User: Which surface does this nanobody cover on its target, a gamma-glutamylcyclotransferase AIG2-like domain-containing protein from Gammaproteobacteria? Here are the sequences.

Target: MAGLEGGQILYYAYGSNLHPERLGARIPSSRLLGTAELSGYQLLFHKRGADQSAKCNALFTGDDKHLLLGALFAMDAAEKPILDEIEGAGYVVSEVMVKHQGDEHLAFMYVAEPDYIDESLKPYQWYKEFVYHGARFLAFPERYIGDLIDVAAVDDADSERHARNERVLARMR

Starting binder: EVQLVESGGGLVQAGGSLRLSCVASGITFELDFSAWYRQPPGNERDWVATILDDLDIYADSVKGRFTVSRDNAKNTLYLQMNSLEPEDTATYYCWDHQEEIWGQGTLVTVSS

Predicted complex (target, then binder):
Amino acid sequence: MAGLEGGQILYYAYGSNLHPERLGARIPSSRLLGTAELSGYQLLFHKRGADQSAKCNALFTGDDKHLLLGALFAMDAAEKPILDEIEGAGYVVSEVMVKHQGDEHLAFMYVAEPDYIDESLKPYQWYKEFVYHGARFLAFPERYIGDLIDVAAVDDADSERHARNERVLARMR
Amino acid sequence: EVQLVESGGGLVQAGGSLRLSCVASGITFELDFSAWYRQPPGNERDWVATILDDLDIYADSVKGRFTVSRDNAKNTLYLQMNSLEPEDTATYYCWDHQEEIWGQGTLVTVSS
Repeated sequence: MAGLEGGQILYYAYGSNLHPERLGARIPSSRLLGTAELSGYQLLFHKRGADQSAKCNALFTGDDKHLLLGALFAMDAAEKPILDEIEGAGYVVSEVMVKHQGDEHLAFMYVAEPDYIDESLKPYQWYKEFVYHGARFLAFPERYIGDLIDVAAVDDADSERHARNERVLARMR
Repeated sequence: EVQLVESGGGLVQAGGSLRLSCVASGITFELDFSAWYRQPPGNERDWVATILDDLDIYADSVKGRFTVSRDNAKNTLYLQMNSLEPEDTATYYCWDHQEEIWGQGTLVTVSS
């Protein structure tokens, strides 16, 4: 497996961790290997976060017309507990075969538990912007990015949380 | 401008204890997500411990011996290191997720 050193694992990010600046802030050992795709999954903003906003989920649909785009990262296995805590309640780890540069790779990703799916919630604007800027950085197709732009979002009334996330976003613009 | 400054390193015999401090200056927010890393001589930087809100998370090699804590009134992150072993010899760094900065490090040497 090209580029993978001993003690490293493969993480497939499809949401707010798409941009290497975002993930690197959370997991300093992370290294972007490139883009990867996962057939039969759909990106939805419907996982209920602890802040009562919508977060990304990779919904398995089994429909060959659905294609999830993401980033494949190598990271130190010892740091996975940090990422698990960041993702928090309502996500479980799923191992998937993602396609990167024509080859399949076994990677882990986070998927929403059924009890944490809430279609009534909207993402905060800053959360949506993490996904958008990651997709732009990775040069996802314009149609995929257009669908992201169309996702309805709300302003975060918590000014401290807003400021924290805006500081990170500034590094991505 | 934000800075992290570690202190408390030094020479200690195996079985001993040290308490490291990491003082953050220039911040306008609470330290909610901060960590300790260490770099043994000639090796890569390894994760030691993380505080994420009210949760403490530890690398397996230090679990039960090290305790991370913080004092937000003093903008300080602490690492209490007990039952030190020669393999704990390293330069210890603090890391803050929100500012994405490293401290300059403090050297811990554990002699046999």

Advisor: The site is a mostly helical patch, where arginines and glutamates lie among alanines, prolines and other nonpolar residues. All the structures and binding outcomes here come from computation, and none is a measurement. The starting binder has no reliable modelled position on the target. It is our first reference, meaning the best design so far, on which each mutant is built. Numbering runs sequentially along each chain, without an antibody scheme.

User: What does Ile57→Val do in the binder's CDR2?

Advisor: Predicted affinity decreases. Valine keeps the branched shape with one carbon fewer, but neither version docks convincingly, so contacts cannot explain the loss.

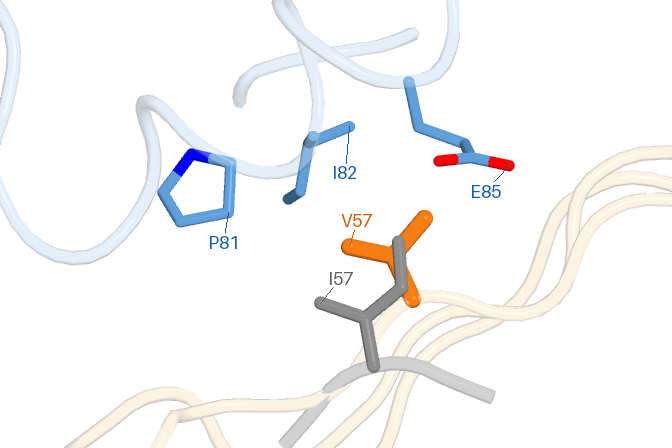
Ile57→Val near target Pro81, Ile82 and Glu85, with the old side chain gray, the new one orange and target residues blue. Throughout, dashed lines are the polar contacts of just the one model drawn; the text goes by what most predictions agree on, which may be fewer bonds.

User: And Glu100→Asp, in CDR3?

Advisor: This also lowers predicted affinity. The negative charge stays on a shorter side chain, and the binder still has no settled position from which to read a cause.

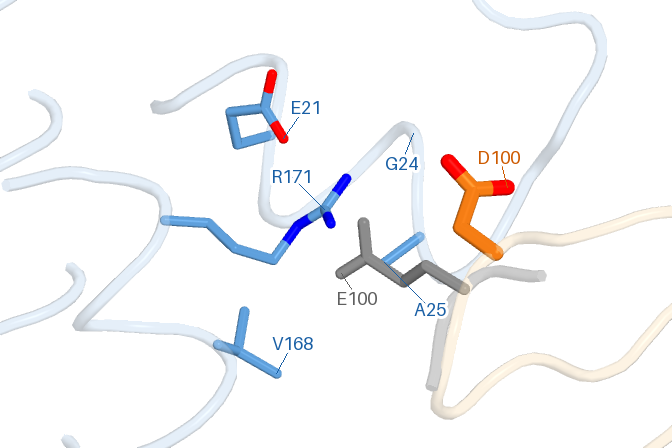
Glu100→Asp with target Glu21, Gly24, Ala25, Val168 and Arg171.

User: What about Leu52→His in CDR2?

Advisor: Predicted affinity falls. A polar ring replaces an aliphatic side chain, with no dependable contacts before or after.

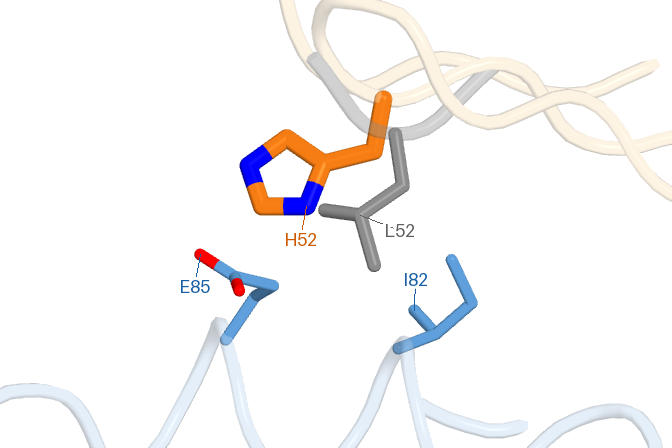
Leu52→His with target Ile82 and Glu85, the old binder laid onto the new pose.

User: Suppose we combine Asp32→Ser + Thr50→Pro + Ile57→Leu.

Advisor: Together they decrease predicted affinity. CDR1 loses a charge, while CDR2 gets a backbone-restricting proline and a differently branched side chain. The pose stays uncertain, and no single change can be blamed.

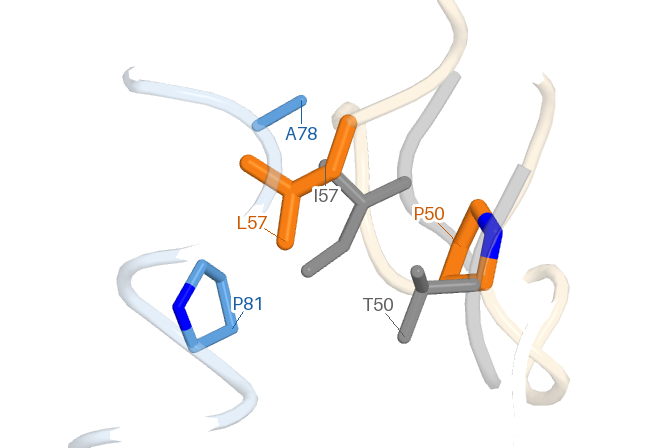
Ile57→Leu and Thr50→Pro with target Ala78 and Pro81, the old binder laid onto the new pose.

User: How does Ile57→Trp fare?

Advisor: Predicted affinity goes down. A large aromatic ring here leaves the binder without a clear placement, as the smaller valine does.

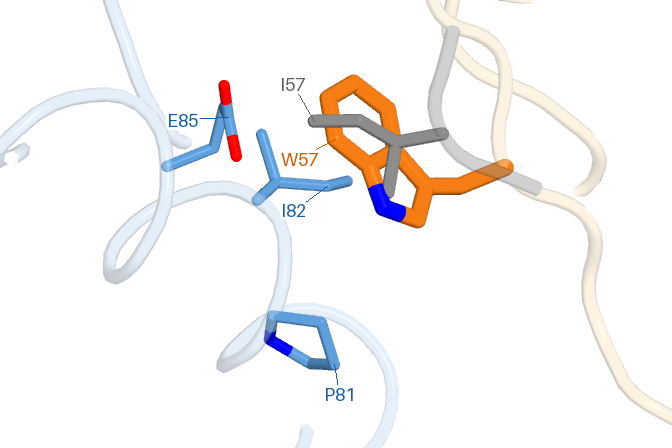
Ile57→Trp with target Pro81, Ile82 and Glu85.

User: What happens with Thr50→Lys?

Advisor: The result is a decrease in predicted affinity. CDR2 gains a long, positive side chain, but the model is too unsure of the pose to say what it meets.

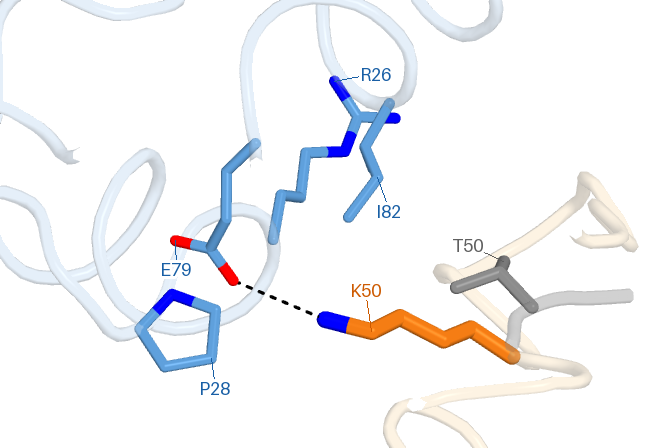
Thr50→Lys with target Arg26, Pro28, Glu79 and Ile82.

User: And Trp95→Tyr + His97→Lys + Gln98→Glu, all in CDR3?

Advisor: Predicted affinity drops. The loop gets a smaller aromatic ring and two opposite charges. With docking unresolved, this says little about each change alone.

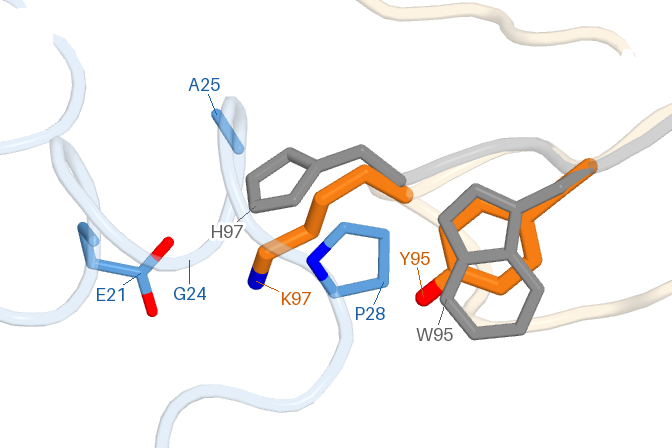
His97→Lys and Trp95→Tyr with target Glu21, Gly24, Ala25 and Pro28, the old binder laid onto the new pose.

User: What about Asp32→Ser + Ile57→Thr?

Advisor: This pair lowers predicted affinity. Both positions become small hydroxyl-bearing residues, and again there is no trustworthy interface to interpret. The starting binder remains the reference.

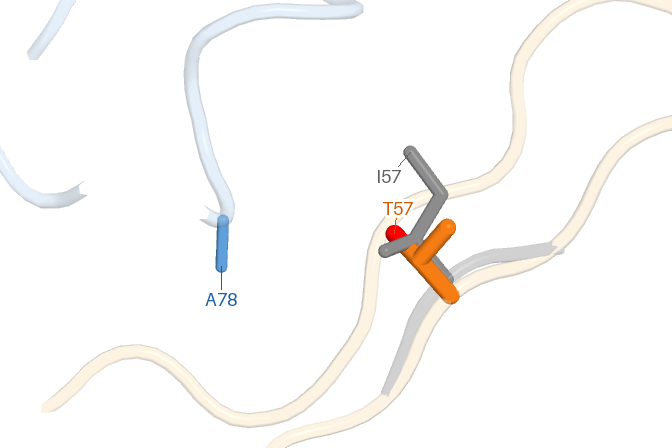
Ile57→Thr with target Ala78, the old binder laid onto the new pose.

User: What does Glu100→Trp do?

Advisor: Predicted affinity increases. The binder now takes up a defined position, with Trp100 lying against the target's Glu21, Gly24, Ala25 and Arg171. Glycine and alanine leave room for a broad ring, and the longer side chains offer carbon stretches to lean on. That probably suits tryptophan better than glutamate or aspartate, which cover less surface and could be repelled by Glu21. This mutant becomes the reference.

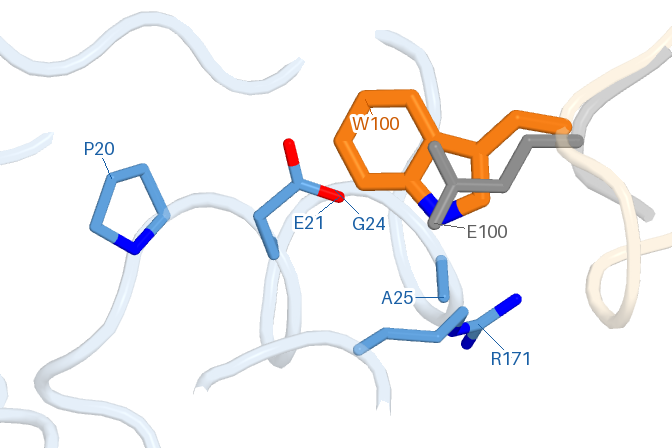
Glu100→Trp with target Pro20, Glu21, Gly24, Ala25 and Arg171, the old binder laid onto the new pose.

User: From there, what about Leu31→Arg + Ile57→Val + Glu99→Arg?

Advisor: Predicted affinity decreases sharply. In the reference, the binder's Leu31 has no stable partner, Ile57 rests on target Glu85, and Glu99 grazes target Arg171. The mutant loses its defined pose altogether. Adding positive charge near an arginine-rich surface may contribute, but the three effects cannot be separated.

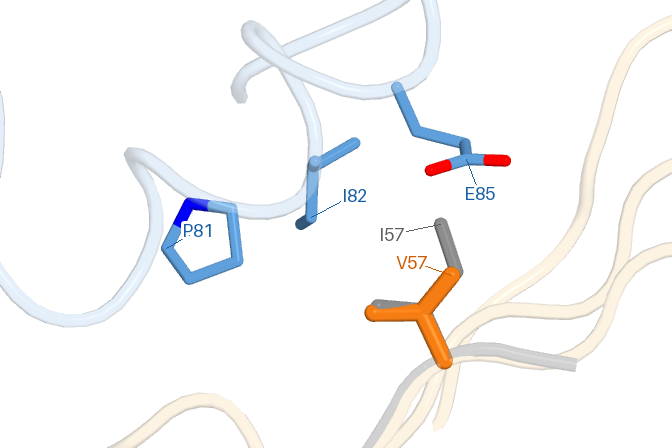
Ile57→Val with target Pro81, Ile82 and Glu85, the mutant laid onto the reference's pose.

User: And Gln98→Glu by itself?

Advisor: Here predicted affinity rises. The binder's Gln98 only brushes the target's Arg167 and Arg171. Glu98 forms a salt bridge with Arg167, lies along Arg164 and has a backbone hydrogen bond with Arg171. Elsewhere, binder Phe33 comes to rest on target Ile82. Glutamate is nearly the same shape as glutamine, so its charge among these arginines is the likely benefit. The earlier mutant containing it had two other changes and lacked Trp100. Glu98 is carried forward.

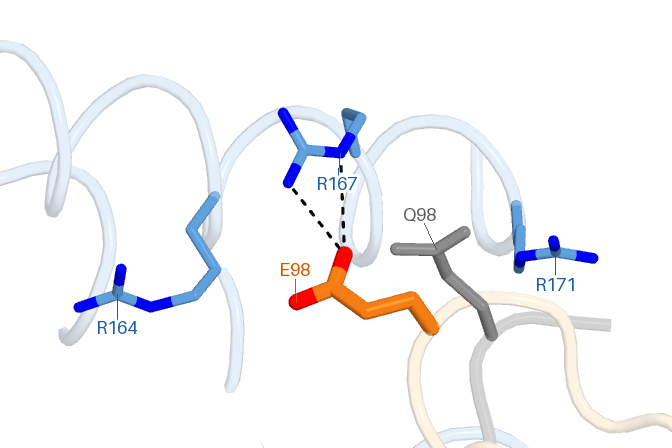
Gln98→Glu with target Arg164, Arg167 and Arg171.

User: What comes of Leu55→Ile in CDR2?

Advisor: It increases predicted affinity. The binder's Leu55 hardly reaches target Glu85, whereas Ile55 sits against it. The two residues are isomers, so branching closer to the backbone presumably gives a better fit to the glutamate's carbon chain. Ile55 joins the reference.

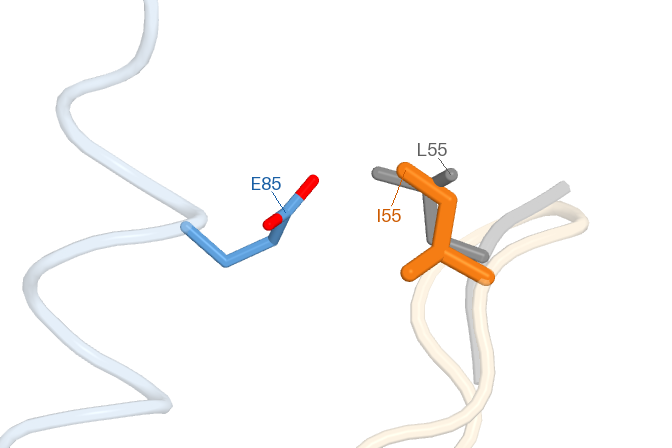
Leu55→Ile with target Glu85.

User: How about Asp53→Asn + His97→Val + Glu99→Arg?

Advisor: Predicted affinity increases, and the pose shifts. In CDR2, Asp53 has no lasting contact, but Asn53 hydrogen-bonds to target Glu85, plausibly because an amide can donate to a carboxylate that would repel aspartate. Val97 covers target Ala25 and Arg26, as histidine does. Position 99 trades a backbone hydrogen bond with target Arg171 for one with Arg167. Its new arginine also forms a salt bridge with Glu160 and lies against Arg164, despite their like charges.

With the shift, binder Trp47 moves from target Ala78 to Pro28, and binder Tyr37 loses Pro28 and its hydrogen bond to Glu79. The binder's Leu52 gains target Ile82, and its Ile55 gains Pro81. The credit belongs to the set, and all three changes enter the reference. Arg99 is also in the mutant that loses its pose, so the accompanying changes evidently matter.

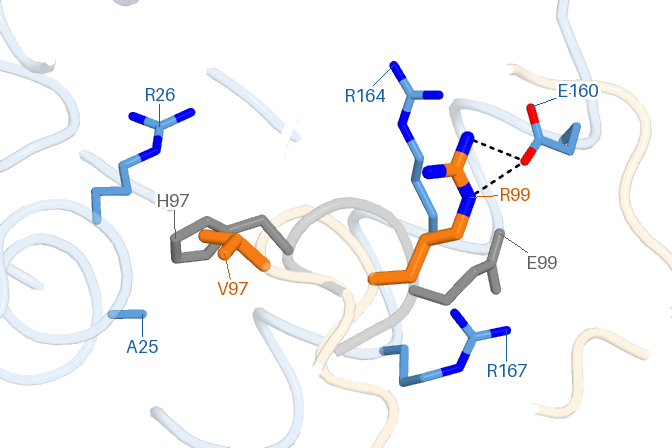
Glu99→Arg and His97→Val with target Ala25, Arg26, Glu160, Arg164 and Arg167, the old binder laid onto the new pose.

User: What about Phe33→Tyr + Val97→Ile + Glu98→Thr?

Advisor: That combination decreases predicted affinity. In CDR1, Phe33 nestles against the target's Arg26, Ile82 and Ile86, while Tyr33 instead touches and hydrogen-bonds to Arg164. Ile97 keeps valine's partners. Glu98, which in the current reference pairs with target Arg26, gives way to a threonine that rests on Arg164 without a salt bridge.

The pose moves again. Binder Glu30 gains a salt bridge with target Arg167, and Tyr37 recovers Pro28 and Glu79. However, Trp47 leaves Pro28, Leu52 leaves Ile82, and Asn53 loses its bond to Glu85. The new polar contacts apparently do not repay these losses, though no one change is isolated. The reference stands.

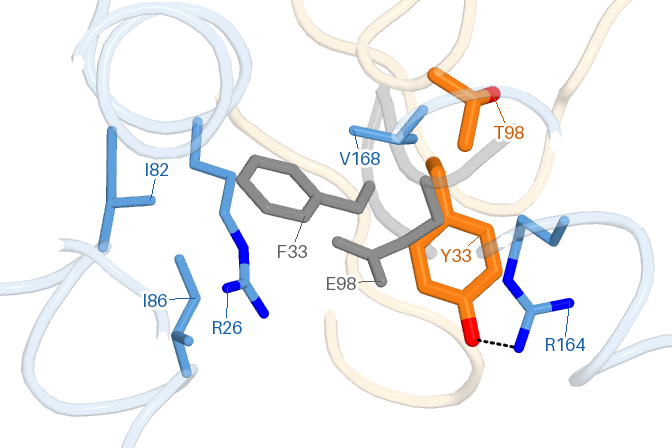
Phe33→Tyr and Glu98→Thr with target Arg26, Ile82, Ile86, Arg164 and Val168.

User: And Phe29→His in CDR1?

Advisor: Predicted affinity is essentially unchanged. The binder's Phe29 skims target Glu160, while His29 sits against it and forms a hydrogen bond. Such a bond may do little more than replace one to water. The reference keeps Phe29.

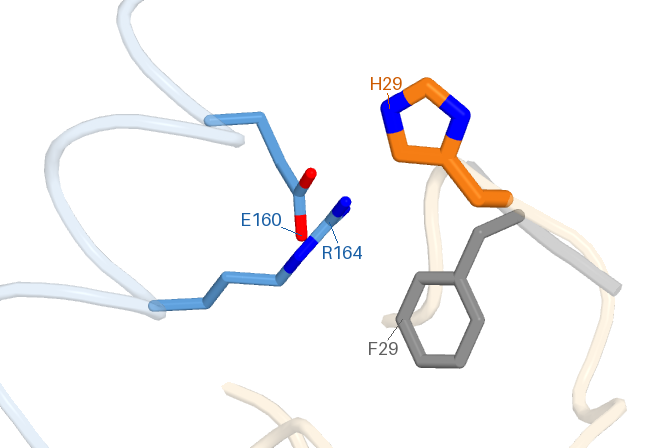
Phe29→His with target Glu160 and Arg164.

User: What does Ile57→Val + Arg99→Tyr + Trp100→Glu give?

Advisor: A decrease in predicted affinity. Binder Ile57 touches target Glu79 and Ile82, and Val57 retains only Ile82. Tyr99 keeps the contact with Arg164 and the backbone bond with Arg167, but loses the Glu160 salt bridge. Glu100 still meets Ala25 and Val168, and exchanges tryptophan's contact with Arg171 for a salt bridge to Arg22.

Elsewhere, binder Leu52 reaches target Ile86, Glu98 reaches Arg164 and Trp95 hydrogen-bonds to the backbone of Ala25, while Val97 slips off Ala25. Losing the ring at 100 is a plausible cost, given its earlier benefit, but the other changes may share the blame. None is kept.

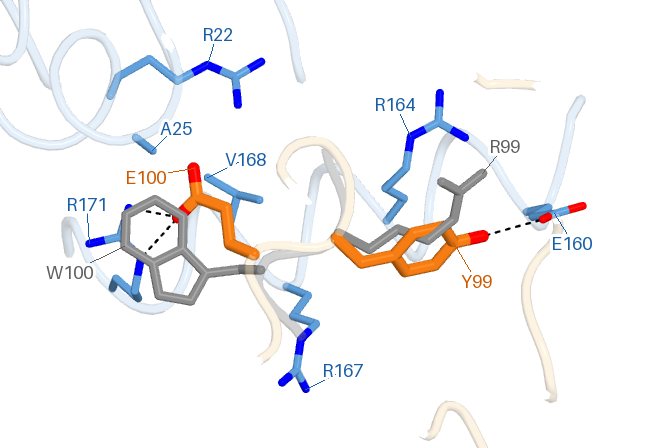
Trp100→Glu and Arg99→Tyr with target Arg22, Ala25, Glu160, Arg164, Arg167, Val168 and Arg171.

User: What happens with Phe33→Leu + Ile57→Val?

Advisor: Predicted affinity goes up. Binder Leu33 keeps phenylalanine's contacts with target Arg26 and Ile86 but gives up Ile82, as does Leu52. Val57 reaches both Glu79 and Ile82, like isoleucine. Meanwhile, binder Glu98 adds a salt bridge with target Arg22. Smaller side chains may let the binder settle so that this bridge forms, though neither change can be credited alone. Both are carried forward.

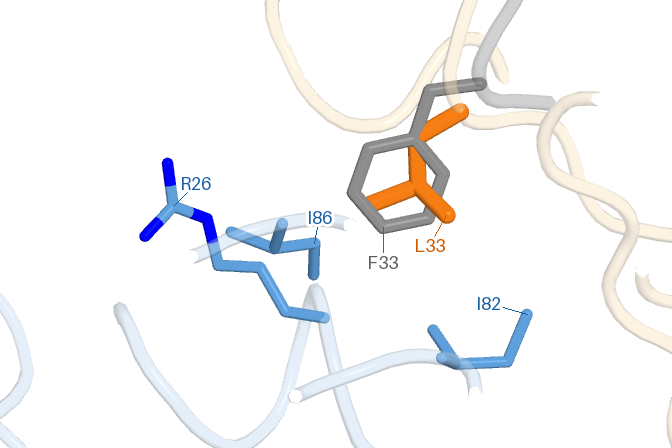
Phe33→Leu with target Arg26, Ile82 and Ile86.

User: Which design is best overall, and what does this target want from a binder?

Advisor: The best is that last mutant, which has a confidently modelled interface and far higher predicted affinity than the start. It carries Phe33→Leu + Asp53→Asn + Leu55→Ile + Ile57→Val + His97→Val + Gln98→Glu + Glu99→Arg + Glu100→Trp.

Final binder: EVQLVESGGGLVQAGGSLRLSCVASGITFELDLSAWYRQPPGNERDWVATILNDIDVYADSVKGRFTVSRDNAKNTLYLQMNSLEPEDTATYYCWDVERWIWGQGTLVTVSS

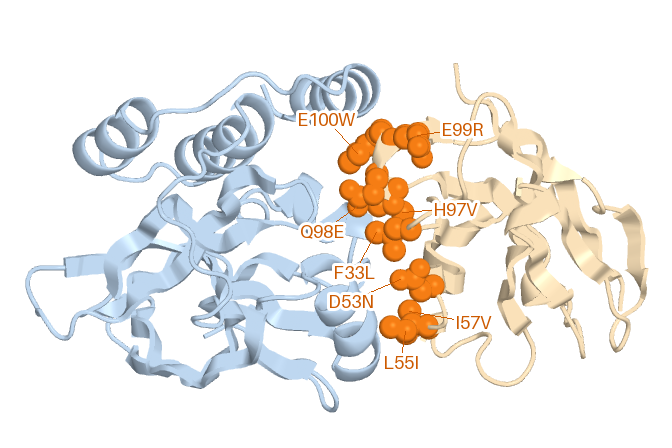
The final complex, with the target pale blue, the binder pale orange and side chains that differ from the start as orange spheres.

The predictions favor a CDR3 that combines nonpolar cover with well-placed charges. They support a broad aromatic at binder position 100, where tryptophan covers target Ala25, Val168 and Arg171, and an acid at 98, where glutamate pairs with Arg22 and Arg26. Within the best combination, Arg99 reaches target Glu160 and Val97 covers Ala25 and Arg26.

Around the target helix running from Glu79 to Ile86, they favor mostly aliphatic side chains. Binder Leu33 meets Ile86 as well as Arg26, Thr50 meets Ile82, and Leu52 meets Glu85 and Ile86. Ile55 spans Pro81, Ile82 and Glu85, and Val57 lies on Glu79 and Ile82. Asn53 supplies a neutral hydrogen-bond donor for Glu85, while framework Trp47 covers target Pro28. Among all these positions, only Trp100, Glu98 and Ile55 show a predicted gain as single changes.

The predictions argue against an acid at 100 and, less firmly, against combinations that put tyrosine at 33, remove the acid at 98 or add arginines at both 31 and 99. They also caution against expecting every new hydrogen bond to help, or judging a change apart from its context: Val57 lowers predicted affinity in the starting binder, yet is part of the best design.